# Mutating a minibinder against a family 16 glycoside hydrolase

The target is a glycoside hydrolase family 16 protein from the Chryseobacterium group.

Target sequence: MVIEARKENWENNKYTSARLLTKGKFSFQYGTIEVRAKLPKGRGTWPAIWMMSENMKKWPDDGELDIMEHVGFNQGYIHASVHTKKYNHIQGTQKTDTLIIKDASEQFHVYKADWTPEKIDVYIDDQKFFTYENKEKNYEAWPFDQPYFIILNLAIGGMWGGKEGIDDTIFPQKYYIDYVRVYQNK

Starting minibinder: MTKEEKLAEIKEEFGPTDMEEFPMTLEVNGEEEEWTAVRFTDKDGNRQFKLFNEDSELTISLYR

All structures and binding outcomes here are computed predictions, and none comes from an experiment.

## Trial 1

Is the binder weaker or stronger with R39Y+E57Q?

Prediction: Weaker.

The mutations remove a positive charge from the binder's second strand and a negative charge from its fourth. Neither the starting design nor the variant can be placed reliably on the target, so contacts cannot explain the loss. We keep the starting design.

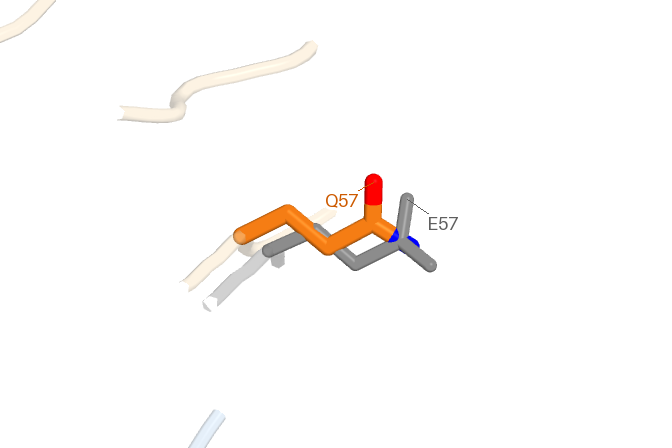
E57Q, with the old side chain gray and the new one orange; target residues are blue in close-ups, but none is near enough to appear here. In every panel, a dashed line is a polar contact in that particular model; a bond that most other predictions lack is treated as absent in the text.

## Trial 2

What should we expect of M24A relative to the starting design?

Prediction: Binding is likely impaired.

Alanine cuts a long, flexible side chain in the binder's first strand down to a methyl group. The lost hydrophobic surface may matter, but both complexes are too uncertain to tell. Met24 stays.

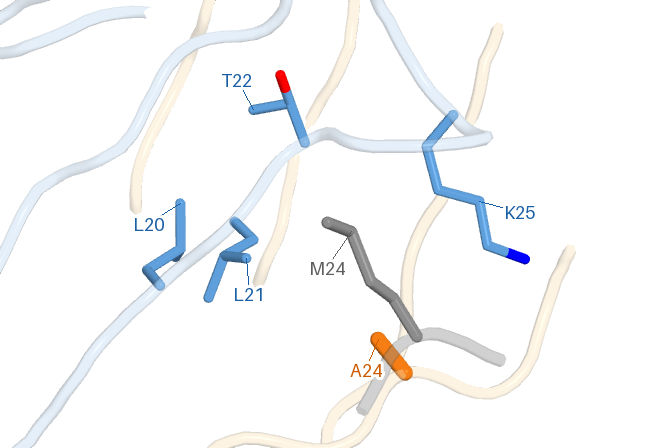
M24A beside the target's Leu20, Leu21, Thr22 and Lys25.

## Trial 3

Is L26V likely to hurt the interaction with the target?

Prediction: No, it should help.

The binder now takes a credible position on the target, with Val26 in its first strand just grazing the target's Arg19 and Leu20. Such light contact hardly explains the gain. Valine's beta-branched shape favors strands, so it may help by steadying the binder's fold. L26V is carried forward.

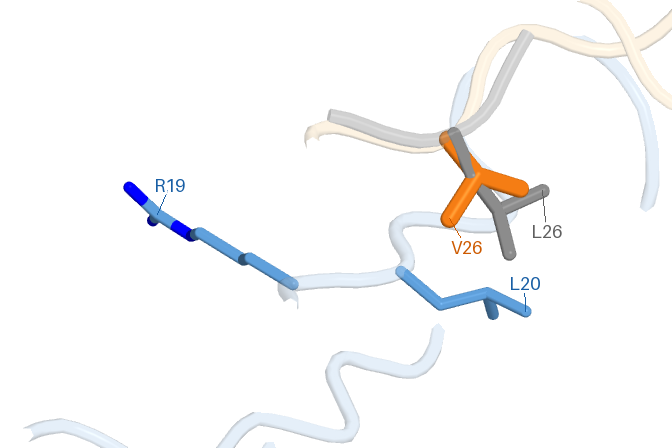
L26V near the target's Arg19 and Leu20.

## Trial 4

Is the binder worse after R39K+Y63F than the best design so far?

Prediction: No, it binds about the same.

Like the arginine, the binder's Lys39 hydrogen-bonds to the backbone of the target's Lys25, and it also rests against that residue. In the fourth strand, Phe63 keeps tyrosine's packing against the target's Arg181 and Tyr183 and its backbone hydrogen bonds with Val182 and Gln184. The tyrosine hydroxyl appears dispensable. Neither mutation is kept.

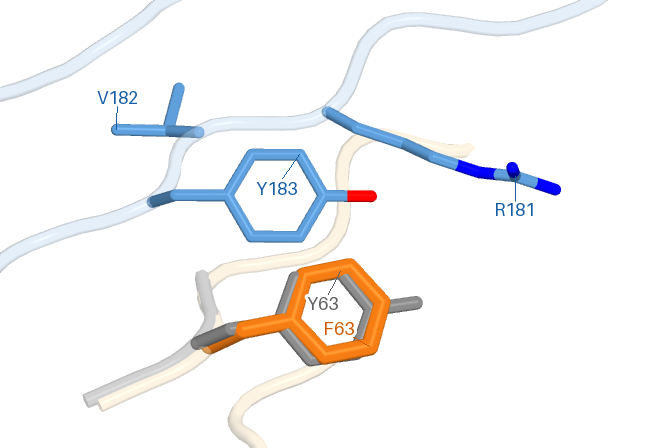
Y63F with the target's Arg181, Val182 and Tyr183.

## Trial 5

Would V26L+L51I leave binding unaffected?

Prediction: Yes, essentially unaffected.

The restored Leu26 sits more fully against the target's Leu20 than valine does, and Ile51 in the binder's third strand meets Leu20 just as leucine does. Given trial 3, we might expect the reversal to cost something. Ile51 may compensate, but it is not tested alone. We keep Val26 and Leu51.

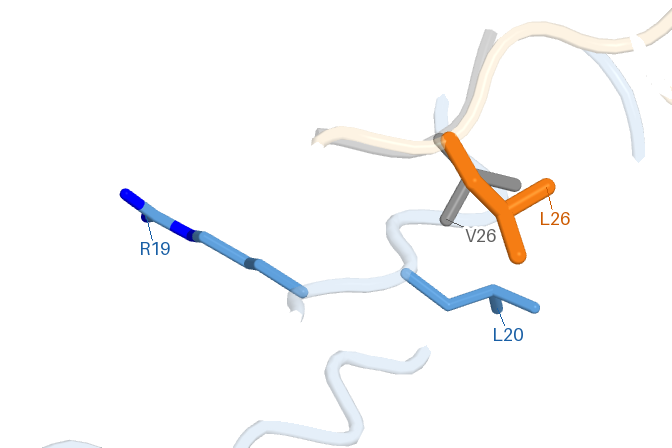
V26L next to the target's Arg19 and Leu20.

## Trial 6

Weaker or stronger: the binder with E57S?

Prediction: Neither.

Binder residue 57 forms a backbone-to-backbone hydrogen bond with the target's Met1, whether it is glutamate or serine. That bond needs no particular side chain, which probably explains the tolerance. Elsewhere, the binder's Met24 loses contact with the target's Lys25 at no apparent cost. Glu57 stays.

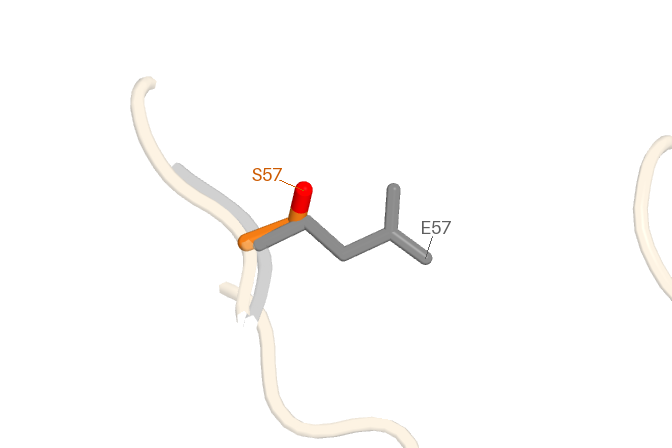
E57S, with no target residue close enough to be drawn.

## Trial 7

How should F49L+S56N compare with the best design so far?

Prediction: Binding is likely much improved.

In the binder's third strand, Phe49 touches the target's Lys25 and Phe26, while the smaller leucine keeps only Phe26. In the fourth, Ser56 scarcely reaches the target's Val2, whereas asparagine lies against Met1 and Val2 and hydrogen-bonds to the Val2 backbone. The binder's Leu58 also gains contact with the target's Tyr179 and Val180. The fourth strand seems to seat more closely, though we cannot divide the credit between the mutations. Both are carried forward.

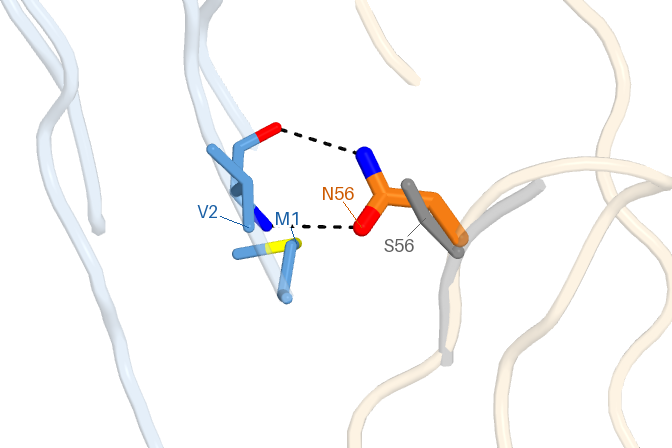
S56N with the target's Met1 and Val2.

## Trial 8

Would you expect Q48H+N53K to hurt the interaction?

Prediction: No, it should strengthen it.

Both positions lie in the binder's third strand, and neither makes lasting contact with the target before or after, so contacts do not explain the gain. An effect on the binder's fold or overall charge is possible. Both mutations join the best design so far.

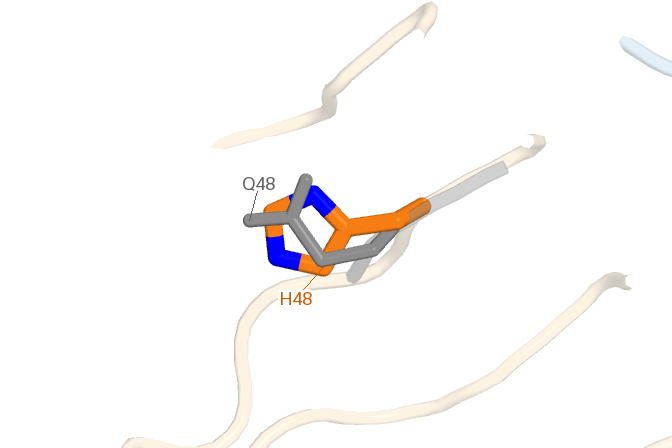
Q48H, with no target residue near enough to show.

## Trial 9

Does N56D+Y63H make a worse binder than the best design so far?

Prediction: Yes, it binds far worse.

The binder's Asp56 hydrogen-bonds to the backbone of the target's Met1 and Val2 but gives up packing against Val2. His63 keeps its backbone pairing and its contact with the target's Tyr183, but loses Arg181. Elsewhere, the binder's Leu58 and Arg64 lose packing against the target's Val180 and Lys186, respectively, although Val26 gains the target's Met1. The more polar pair may loosen the fourth strand, with either mutation or both responsible. Neither is kept.

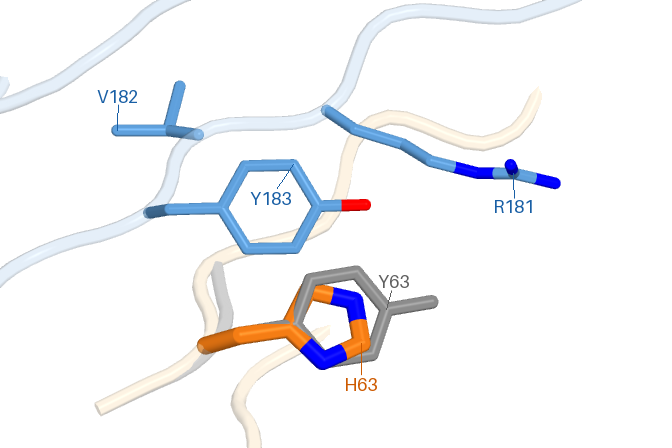
Y63H beside the target's Arg181, Val182 and Tyr183.

## Trial 10

Is it true that I60T+R64M would leave binding unchanged?

Prediction: No, binding would drop sharply.

Ile60, in the binder's fourth strand, nestles against the target's hydrophobic Phe26 and Val180. The binder's terminal Arg64 hydrogen-bonds to the target's Gln184 and lies along Lys186. After the mutations, the binder has no dependable placement at all. A smaller, polar threonine plausibly suits that greasy patch poorly, and methionine lacks arginine's hydrogen-bonding tip, but their effects cannot be separated. Both are discarded.

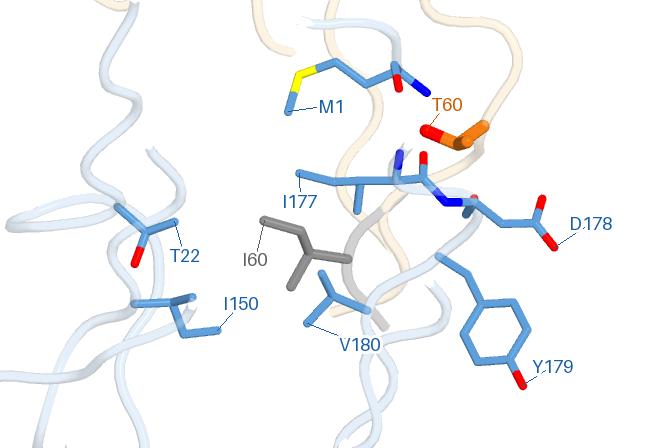
I60T, laid onto the earlier design's pose, among target residues including Thr22, Ile150, Ile177 and Val180.

## Trial 11

Does M24Y make the binder weaker or stronger?

Prediction: Neither.

The binder's Met24 rests against the target's Thr22 and Lys25. Tyrosine keeps Lys25, trades Thr22 for Leu20 and adds a hydrogen bond to the Leu21 backbone, apparently an even exchange. Together with the alanine result in the starting design, this suggests a preference for a sizeable side chain, with some freedom of shape. Met24 stays.

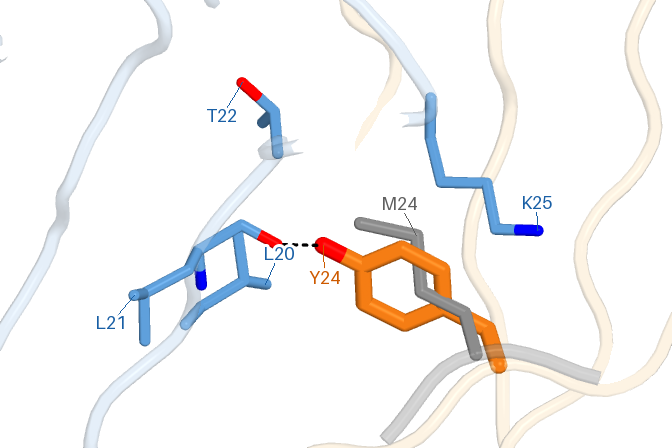
M24Y with the target's Leu20, Leu21, Thr22 and Lys25.

## Trial 12

What is the expected outcome of R39K+K53N against the best design so far?

Prediction: Binding is likely impaired.

The binder's Lys39 preserves the hydrogen bond to the backbone of the target's Lys25, and binder residue 53 has no persistent target contact in either form, so contacts leave the loss unexplained. Since R39K is tolerated in trial 4, suspicion falls on losing Lys53, though no trial isolates it. We keep Arg39 and Lys53.

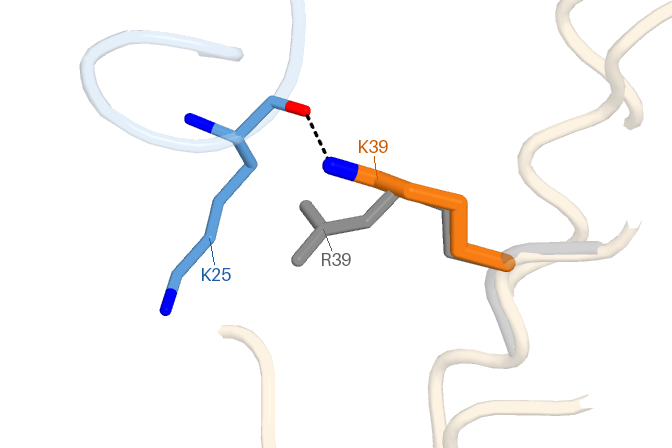
R39K near the target's Lys25.

## Trial 13

Is E27Y+L58F likely to harm binding?

Prediction: Yes, it likely hurts a great deal.

In the binder's first strand, Tyr27 retains glutamate's backbone pairing with the target's Arg19 and adds packing there. Phe58 keeps leucine's contacts with the target's Met1, Ile177 and Val180, loses Tyr179, and reaches Leu20 and Leu152. Its neighbors give ground: Asn56 loses its packing against the target's Met1 and its hydrogen bond to Val2, and Glu57 loses its backbone bond to Met1. The bulkier ring may displace the target's N-terminus, although Tyr27 could contribute. Neither mutation is kept.

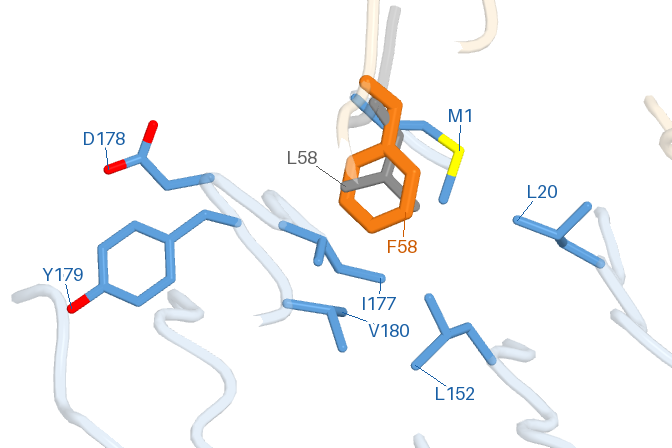
L58F among target residues including Met1, Leu20, Leu152, Ile177 and Val180.

## Trial 14

Is the binder any worse after N29D+Y63F?

Prediction: No, it binds about the same.

In a binder loop, Asp29 keeps asparagine's contact with the target's Thr16 and its backbone pairing with Ser17. It adds a hydrogen bond to the Ser17 backbone but brings negative charge near the target's Glu8, and these effects may cancel. The binder's Phe63 again reproduces tyrosine's contacts. The best design so far is unchanged.

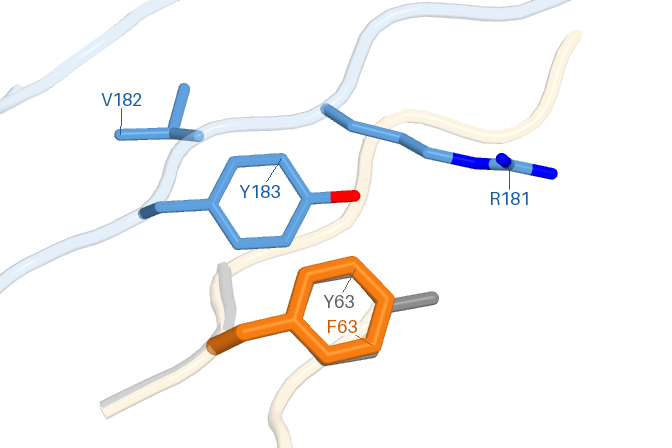
Y63F alongside the target's Arg181, Val182 and Tyr183.

## Trial 15

Would binding be unaffected by L51V+Y63D?

Prediction: No, it would fall steeply.

The binder's shorter Val51 only brushes the target's Leu20, while Met24 shifts its packing from the target's Lys25 to Leu20. Asp63 retains the backbone pairing and contact with the target's Tyr183 but, like histidine, loses Arg181. This suggests that a large, mostly nonpolar ring matters here, though both losses involve a second mutation. Neither change is kept.

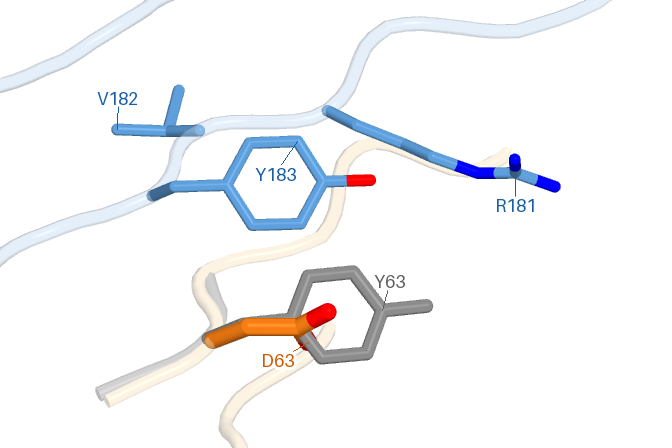
Y63D with the target's Arg181, Val182 and Tyr183.

## What this target wants from a binder

The overall best design carries L26V+Q48H+F49L+N53K+S56N and is predicted to bind far better than the start, with a confidently modelled interface.

Final sequence: MTKEEKLAEIKEEFGPTDMEEFPMTVEVNGEEEEWTAVRFTDKDGNRHLKLFKEDNELTISLYR

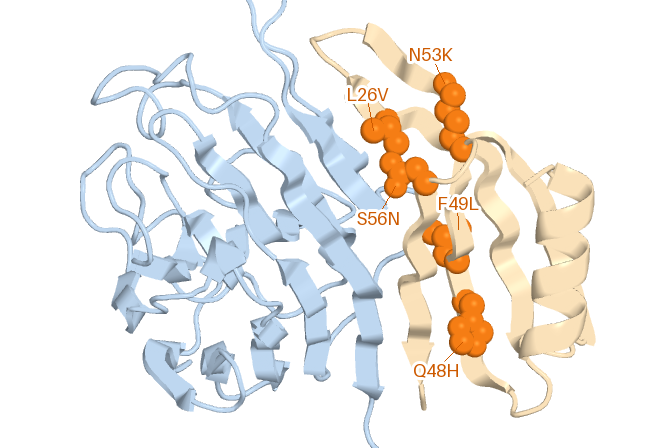
The final complex, with the target pale blue, the binder pale orange and the side chains that differ from the start as orange spheres.

The predictions favor a binder that pairs its strands with the target's backbone. The binder's Thr59, Ser61 and Tyr63 run along the target's Val180, Val182 and Gln184, while Glu27, Asn29 and Glu57 pair with the target's Arg19, Ser17 and Met1, respectively.

Around this pairing, they favor hydrophobic side chains of fitting size: leucine at binder position 58 against the target's Met1, Ile177, Tyr179 and Val180, leucine at 51 against Leu20, and the binder's Leu49, Ile60 and Leu62 around Phe26. Position 63 appears to want tyrosine or phenylalanine across the target's Arg181 and Tyr183, and position 24 accepts methionine or tyrosine near Lys25. The binder's Phe22 and Trp35, never varied, add rings against the target's Lys25 and Met1.

The favored polar residues are Asn56, Arg39 and Arg64, which hydrogen-bond to the target's Val2, Lys25 and Gln184, respectively. The binder's Val26 and its His48 and Lys53 pair also improve predicted binding, despite little or no direct contact.

The predictions argue against alanine at 24 and, less certainly because these mutations come in pairs, against tyrosine at 39, a shorter side chain at 51, losing lysine at 53, aspartate at 56, a bulky ring at 58, threonine at 60, histidine or aspartate at 63, and methionine at 64.